# Mutating a minibinder against acetoacetate decarboxylase

The target is acetoacetate decarboxylase: MASSKASMPHQNAPTTQVEFGDQKVDVPKDGYYDRYRMNPNLDEVARDPAVGPDIELFRKIPKRLVDSRVGQVYAPNFYYRTRSVQLVYLRPLARLQPKLPSPLEPITALPSYGLAALTIYSYLICDNDPYNEVSVAIIVRHPGKESHSTTQLLSSIWNRTFYGYVLALPVDTEIARVRGVYGYQLPKWLASIKLEMDDGHGIDAEITATDGTPDLKLEAPYQL

The starting binder: MERLSDYFDDIDFDDVLFVWVTDDKPMYQFFRRRGRIQKMHNKRKTSFFFPFALPFAYVRFYR

Folding the sequences together gives this model.
């Protein structure tokens, strides 16, 4: 099986209808969702040449049924190949604080400034079938830690780990939207999301709103 | 009907502290009881530094 492009193709590919809670959604026929319903046979997945040798990570992680508002669902979600770009940027605390529910607090990066994150994901092979996702989040203090915000920031930078409160989470497939909204009460909506990454050309992302109008364009040089 | 531009002011490249890029990596996601609080862990080989060394992203929103 050759590798496929992110978010392609939606047109003309055979689909089958699946249910999630009271929602009915079309998914690719014989795709991962149709075949496995989130509980894959990893020996079969390992035979997919697009997955590669990293399958062994997933053999160590048990799938378990967990409760959700729509009944039990398998967790965690496995993403066998991904691409992503994450921007972490400054924002005035006055702009961040009103968007957080109590008792969440934004991390303080500079006096009067916190951090937000814009992340664009391309899930090339995963349990939900291929899709793209954008996350807009506010970086928050770790809820279980008593350390000062400066210490938490330095630790987050060293470990490359942040905790974000998600404000927006658009996706480009209905199955991803439905599972996120009805299964986990995430703020997902359907958008067109393209992410292209090329060593010689850089990073180019385009998001189109549900009504077909342009929403966001990201262009970044990427040569390392 | 929602738009990303409803959640952002424009991102000035001078405000970008980090850019992480991941290419062809595995990932898994637990959905935890905290719902909208998500752990963001970046296992990149390539380090980006604070503003003095950034290759800058340009982000444009359409209204």
């Amino acid at each position: 099986m050759a590798s496929s492009k992110a978010s392609m193709p939606h047109q003309n590919a055979p689909t089958t209808q699946v249910e999630f809670g009271d929602q009915k959604v079309d998914v690719p026929k014989d795709g991962y969702y149709d075949r496995y319903r989130m509980n894959p046979n990893l020996d079969e997945v390992a035979r997919d040449p697009a997955v590669g040798p990293d399958i062994e990570l997933f053999r160590k992680i048990p799938k378990r049924l967990v409760d959700s508002r729509v009944g039990q669902v398998y967790a965690p979600n496995f993403y066998y190949r991904t691409r992503s770009v994450q921007l972490v940027y400054l924002r005035p605390l006055a702009r961040l604080q009103p968007k957080l529910p109590s008792p969440l607090e934004p991390i303080t990066a500079l006096p009067s400034y916190g951090l937000a994150a814009l992340t664009i994901y391309s899930y090339l092979i995963c349990d939900n079938d291929p899709y793209n996702e954008v996350s807009v989040a506010i970086i928050v203090r770790h809820p279980g830690k008593e350390s000062h915000s400066t210490t938490q920031l330095l630790s987050s930078i060293w470990n490359r780990t942040f905790y974000g409160y998600v404000l927006a989470l658009p996706v480009d497939t209905e199955i991803a939207r439905v599972r996120g909204v009805y299964g986990y009460q995430l703020p997902k909506w359907l958008a067109s999301i393209k992410l292209e990454m090329d060593d010689g050309h850089g990073i180019d992302a385009e998001i189109t709103a549900t009504d077909g109008t342009p929403d966001l364009k990201l262009e970044a040089p990427y040569q390392l | 009907m929602e738009r990303l531009s409803d959640y952002f002011d424009d991102i000035d490249f001078d405000d970008v502290l980090f850019v992480w890029v991941t290419d062809d990596k595995p990932m898994y996601q637990f959905f935890r009881r905290r719902g909208r609080i998500q752990k963001m862990h970046n296992k990149r080989k390539t380090s980006f530094f604070f503003p003095f060394a950034l290759p800058f992203a340009y982000v444009r929103f359409y209204r």

Every structure and outcome here is a computed prediction, and none has been measured.

## p.Phe31Tyr

Binder Phe31, in a loop, touches target Asn77, Tyr184 and Leu186. What does adding a hydroxyl do?

The modelled interface holds steady, and the starting binder remains the working design. Tyr31 keeps those neighbours and hydrogen-bonds to target Tyr79, a gain perhaps offset by the cost of taking the hydroxyl out of water.

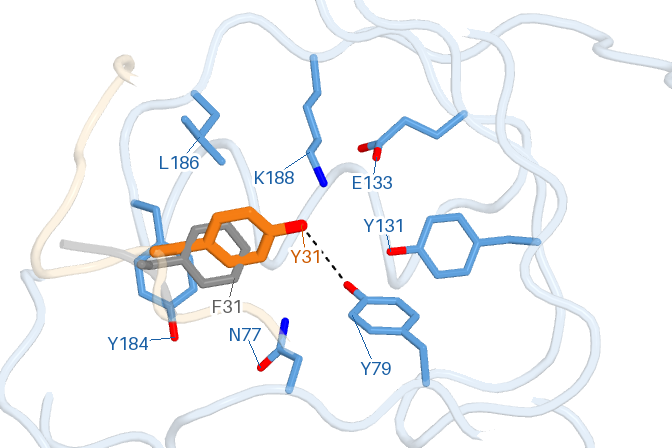
p.Phe31Tyr, with the old side chain gray, the new one orange and target residues, including Asn77, Tyr79 and Tyr184, blue. Throughout, dashed lines are the polar contacts of just the one model drawn; the text counts only contacts that most of the models share.

## p.Phe48Tyr

Phe48, in the binder's fourth strand, has no lasting contact with the target. Does tyrosine make a difference?

Predicted binding is about the same, so phenylalanine stays. Tyr48 only grazes target Gln223, probably too lightly to matter.

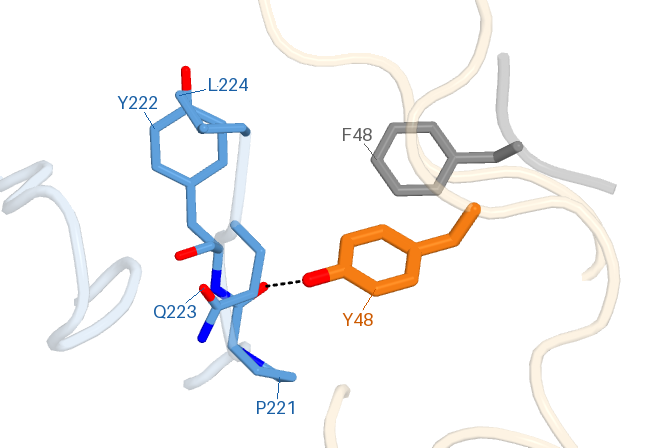
p.Phe48Tyr beside target Tyr222 and Gln223.

## p.Asp23Lys

Asp23, in the binder's first strand, forms a salt bridge with target Arg83. What happens when its charge is reversed?

The mutant is predicted to bind more tightly and becomes the working design. Lys23 lies against target Arg83 and Met197 and forms a salt bridge with Asp199. Its long side chain seems to suit the site, offering a hydrocarbon stem for packing and a charged tip for the acid.

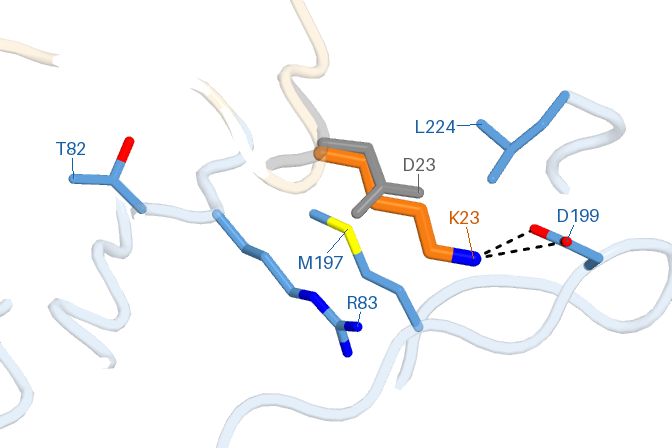
p.Asp23Lys among target Arg83, Met197 and Asp199.

## p.Met40Phe

Met40, in the binder's third strand, pairs with the backbone of target Phe162 and rests against that residue. How does an aromatic ring fare here?

The modelled interface is essentially unchanged, and the mutation is set aside. Phe40 preserves those contacts and reaches target Ala137, apparently too small an addition on its own.

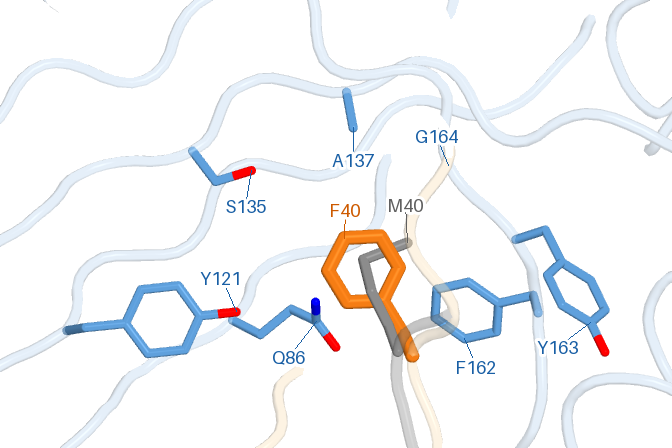
p.Met40Phe near target Ala137 and Phe162.

## p.Phe8Ile/p.Met40Phe

Binder loop residue Phe8 touches target Val136, while Met40 meets target Phe162. What if isoleucine at 8 accompanies phenylalanine at 40?

The modelled interface improves, and both mutations enter the working design. Ile8 still touches Val136, and Phe40 contacts target Ala137, Phe162 and Gly164. Since Phe40 alone changes little, Ile8 appears to contribute, either by itself or together with the new ring. Its contacts do not show how.

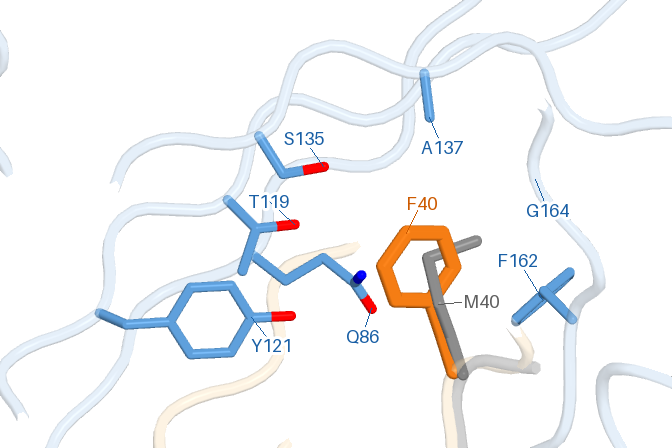
The p.Met40Phe mutation of this pair, with target Ala137, Phe162 and Gly164.

## p.Trp20Phe

Trp20, in the binder's first strand, pairs with the backbone of target Gln86 and leans on Arg160. What does a smaller aromatic side chain do?

Predicted binding hardly moves, and tryptophan remains. Phe20 retains both contacts and adds target Val88 and Phe162, suggesting that this surface accommodates either ring.

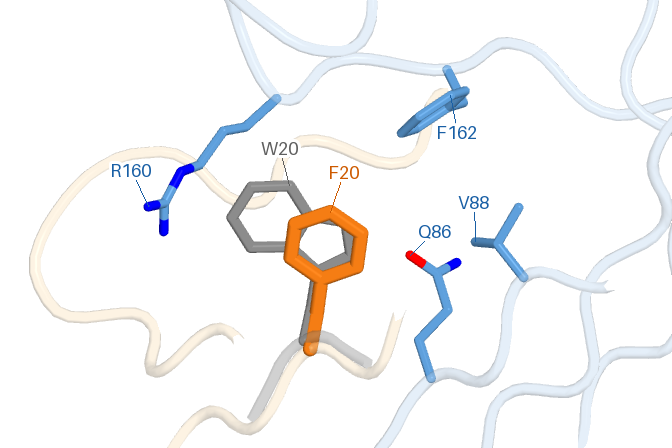
p.Trp20Phe with target Gln86, Val88, Arg160 and Phe162.

## p.Ser5Tyr

Binder loop residue Ser5 hydrogen-bonds through its backbone to target Asp215. How does tyrosine compare?

The two are about level in predicted binding, so serine is retained. Tyr5 loses that bond and merely brushes Asp215. Nearby, binder Arg3 gains a salt bridge to Asp215 but lets go of target Ala209 and Thr213, so gains and losses may cancel.

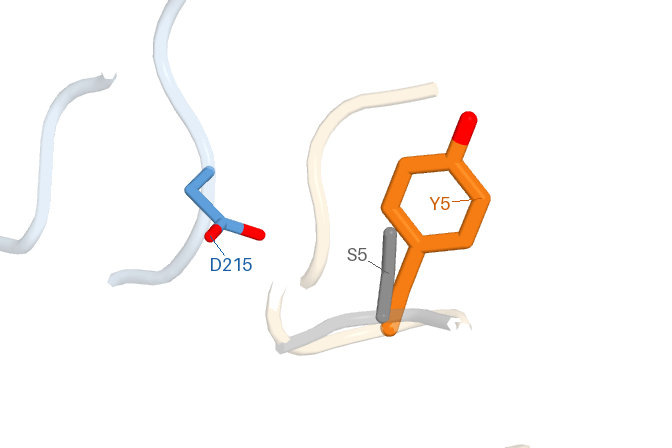
p.Ser5Tyr next to target Asp215.

## p.Arg36Leu

Binder loop residue Arg36 lies against target Tyr165, Val166 and Pro187 and pairs with the Val166 backbone. What follows from placing leucine among these largely nonpolar neighbours?

The modelled interface deteriorates, and arginine stays. Leu36 keeps all those contacts and adds target Leu186, so the contacts do not explain the decline. Arginine's charged tip may be better suited to a partly exposed site.

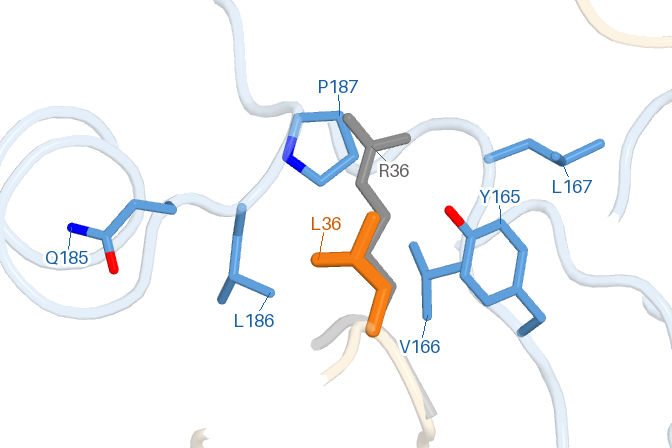
p.Arg36Leu with target Tyr165, Val166, Leu186 and Pro187.

## p.Lys23Ser/p.Leu54Arg

Binder Lys23 touches target Arg83 and Met197 and bridges to Asp199, while Leu54, in a binder loop, rests on target Tyr222. What comes of shortening the first and charging the second?

This mutant is predicted to bind more weakly and is dropped. Ser23 loses the salt bridge and only skims target Thr82 and Arg83. Arg54 leaves Tyr222 for a faint contact with target Gln223. Either loss could be responsible.

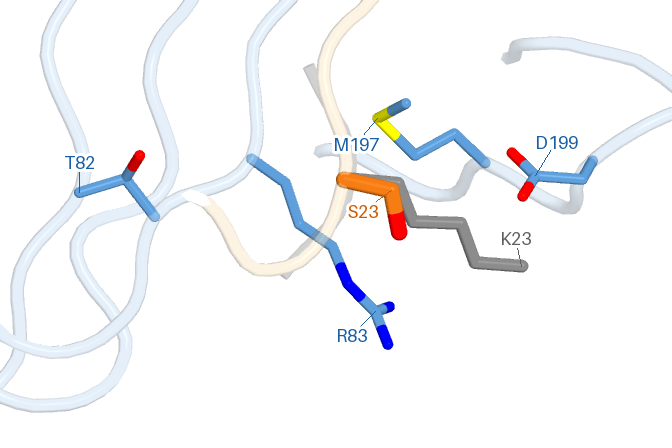
p.Lys23Ser near target Arg83, Met197 and Asp199.

## p.Arg3Ser/p.Gln29Thr

Binder loop residue Arg3 forms a salt bridge with target Asp211, hydrogen-bonds to Thr213 and the Pro214 backbone, and touches Ala209 and Asp215. Gln29, in the binder's second strand, pairs with the backbone of target Asn77. How do small hydroxyl side chains serve at both sites?

Binding is predicted to be weaker, and neither mutation is kept. Ser3 exchanges arginine's network for a hydrogen bond to Asp215, while Thr29 stays paired and touches target Tyr79. The lost network is a plausible cause, though Thr29 may share the blame.

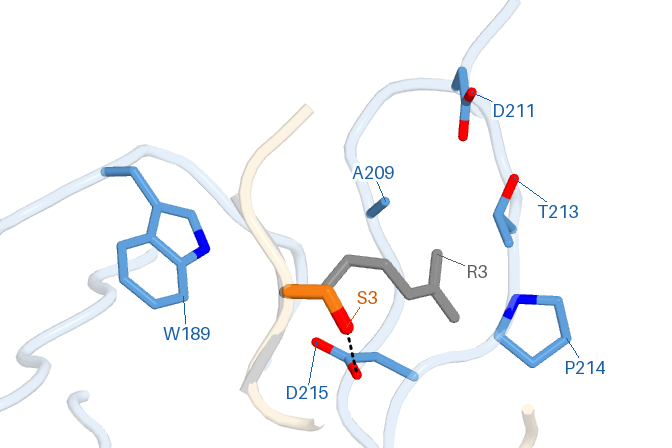
p.Arg3Ser with target Asp211, Thr213, Pro214 and Asp215.

## p.Val16Ala/p.Asp24Gln

Binder loop residue Val16 touches target Tyr89. Asp24, in the binder's first strand, forms salt bridges with target Arg81 and Arg83 and pairs with the Thr82 backbone. What is the effect of trimming the valine and replacing the acid with an amide?

The modelled interface deteriorates, leaving the working design as it is. Ala16 contacts target Leu87 and Tyr89. Gln24 keeps the backbone pairing and still touches Arg81, but the salt bridges disappear. Losing the charge probably matters, although the mutations are not tested separately.

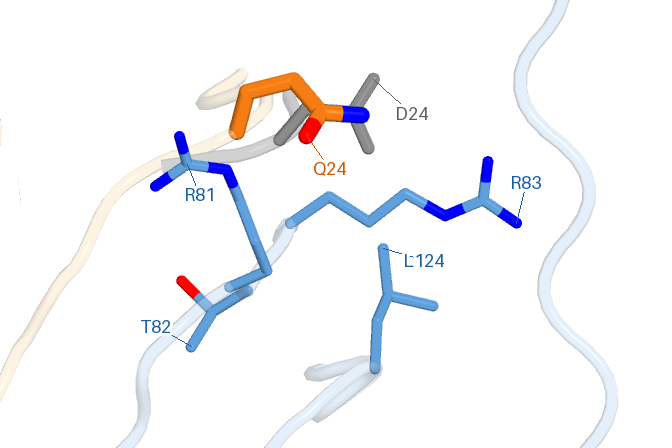
p.Asp24Gln beside target Arg81, Thr82 and Arg83.

## p.Pro26Ile

Pro26, between the binder's first and second strands, nestles against target Asp54, Leu57 and Phe58. What does isoleucine do in this loop?

The mutant is expected to bind more weakly, so proline remains. Ile26 holds the same neighbours and adds target Tyr80. The cost may lie in the backbone, which proline's ring could hold in a suitable bend.

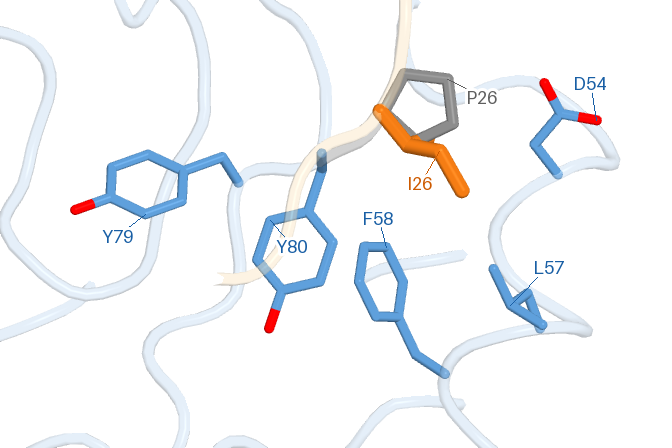
p.Pro26Ile with target Asp54, Leu57, Phe58 and Tyr80.

## p.Gln29Ile

Binder Gln29 meets target Asn77 backbone to backbone. How does a branched, nonpolar side chain fare on this strand?

With isoleucine the modelled interface deteriorates, and glutamine is retained. Like threonine earlier, Ile29 maintains the pairing and touches target Tyr79. The contacts give no clear cause, though the site may prefer a slender, flexible polar residue.

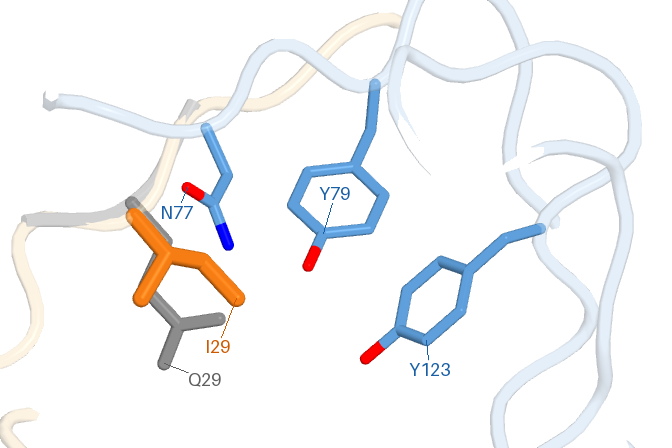
p.Gln29Ile near target Asn77, Tyr79 and Tyr123.

## p.Val19Ile

Val19, in the binder's first strand, sits against target Leu87. Does an extra carbon matter?

Predicted binding stays much the same, and valine is kept. Ile19 also touches only Leu87, so the added bulk apparently finds nothing new to fill.

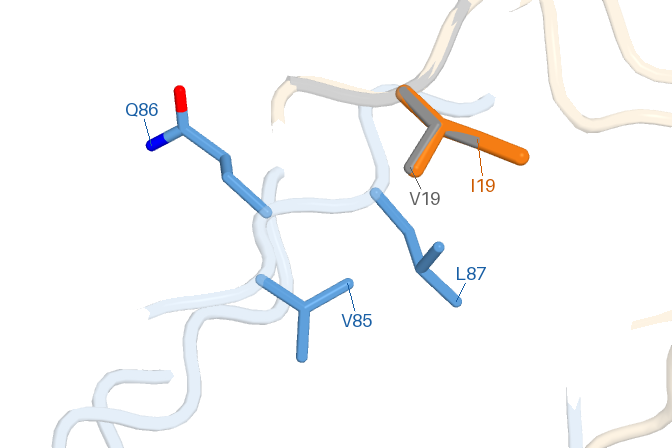
p.Val19Ile alongside target Val85, Gln86 and Leu87.

## p.Val59Leu

Val59, in the binder's fifth strand, contacts target Leu216 and Leu218. What does leucine's longer reach change?

The modelled interface improves, and Leu59 joins the working design. It keeps both neighbours and extends to target Leu87, probably filling this hydrophobic patch more completely. Contacts also shift along the binder's N-terminal loop, so the benefit may not be wholly local.

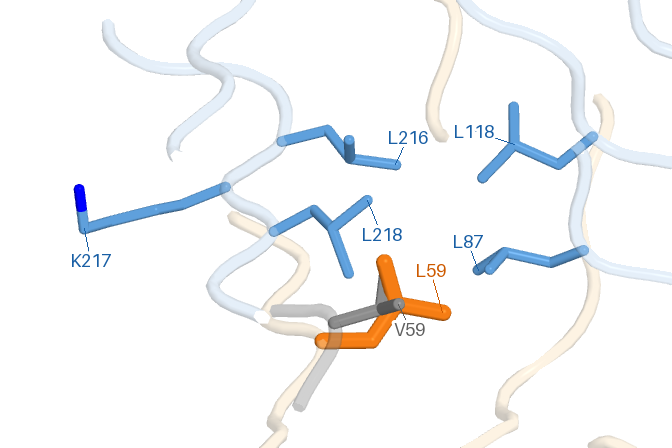
p.Val59Leu among target Leu87, Leu216 and Leu218.

## p.Gln29Trp

Binder Gln29 still pairs with the backbone of target Asn77. What happens with a large aromatic side chain here?

Weaker binding is predicted, and the mutation is discarded. Trp29 stays paired, contacts target Tyr79 and Tyr121 and hydrogen-bonds to Tyr123, but binder Met27 loses its hold on Tyr79 and Tyr123. The ring seems to displace a useful neighbour, again consistent with a preference for a slender, flexible residue.

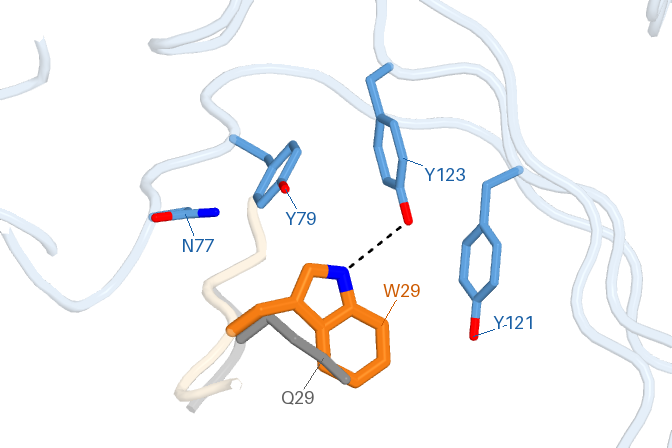
p.Gln29Trp with target Tyr79, Tyr121 and Tyr123.

## p.Phe48Leu/p.Phe49Tyr

In the binder's fourth strand, Phe48 has no persistent target partner and Phe49 touches target Tyr222. How do leucine and tyrosine compare in their places?

The pair is predicted to bind more tightly, and both mutations pass into the working design. Leu48 still lacks a partner and Tyr49 still touches Tyr222, so local contacts leave the gain unexplained. Elsewhere, binder Lys45 gains a salt bridge to target Asp54 and binder Arg36 a hydrogen bond to the target Val166 backbone, while other contacts lapse. The effect may be indirect, and neither mutation can take sole credit.

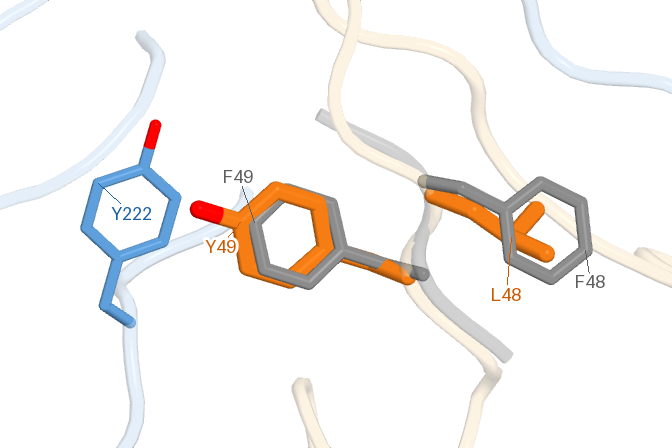
p.Phe48Leu/p.Phe49Tyr with target Tyr222.

## p.Ile37Val/p.Lys43Phe

Ile37, in the binder's third strand, contacts target Leu104, Tyr163 and Tyr165. Binder loop residue Lys43 lightly brushes target Asn159, Arg160 and Thr161. What results from a shorter side chain at 37 and a ring at 43?

The modelled interface deteriorates, and neither mutation is adopted. Val37 no longer reaches Tyr165, Phe43 scarcely meets Arg160, and the salt bridge from binder Lys45 to target Asp54 is lost. Thinner packing or an exposed hydrophobic ring could each contribute.

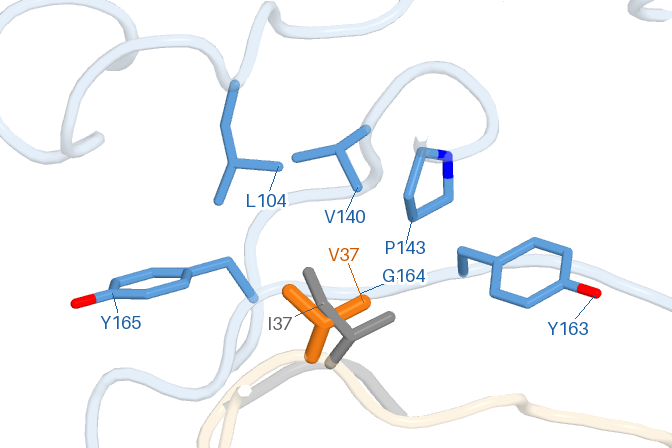
p.Ile37Val beside target Leu104, Tyr163 and Tyr165.

## The design with p.Phe8Ile/p.Asp23Lys/p.Met40Phe/p.Phe48Leu/p.Phe49Tyr/p.Val59Leu

The best design overall carries these six mutations: MERLSDYIDDIDFDDVLFVWVTKDKPMYQFFRRRGRIQKFHNKRKTSLYFPFALPFAYLRFYR

Its modelled interface improves greatly on that of the starting binder and is predicted with confidence.

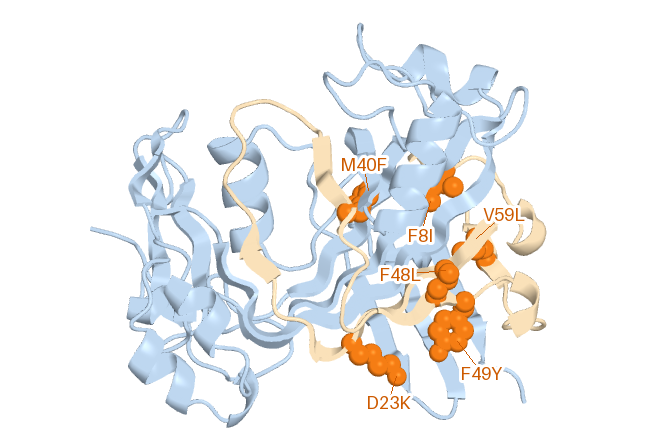
The final complex, with the target pale blue, the binder pale orange and side chains that differ from the start as orange spheres.

## What this target wants from a binder

The predictions favor a binder that pairs its backbone with the target's strands, around target Asn77 to Leu90, Phe162 to Val166 and Asp215 to Glu219. On that framework, they favor leucine at binder position 59, reaching into the patch of target Leu87, Leu216 and Leu218. Binder Ile8 and Phe40 are favored together, facing target Val136 and Phe162 respectively. Binder Leu48 and Tyr49 are also favored as a pair, for less clear reasons.

Charge appears to work best when matched site by site, as with binder Lys23 opposite target Asp199. Double mutants also suggest keeping an acid at binder position 24, for target Arg81 and Arg83, and arginine at position 3, near target Thr213 and Asp215. Binder positions 19, 20 and 31 tolerate the conservative swaps tried, without predicted gain.

The predictions argue against replacing binder Pro26, Gln29 or Arg36 with the hydrophobic residues tried. Each such replacement touches more of the target, yet is predicted to bind more weakly.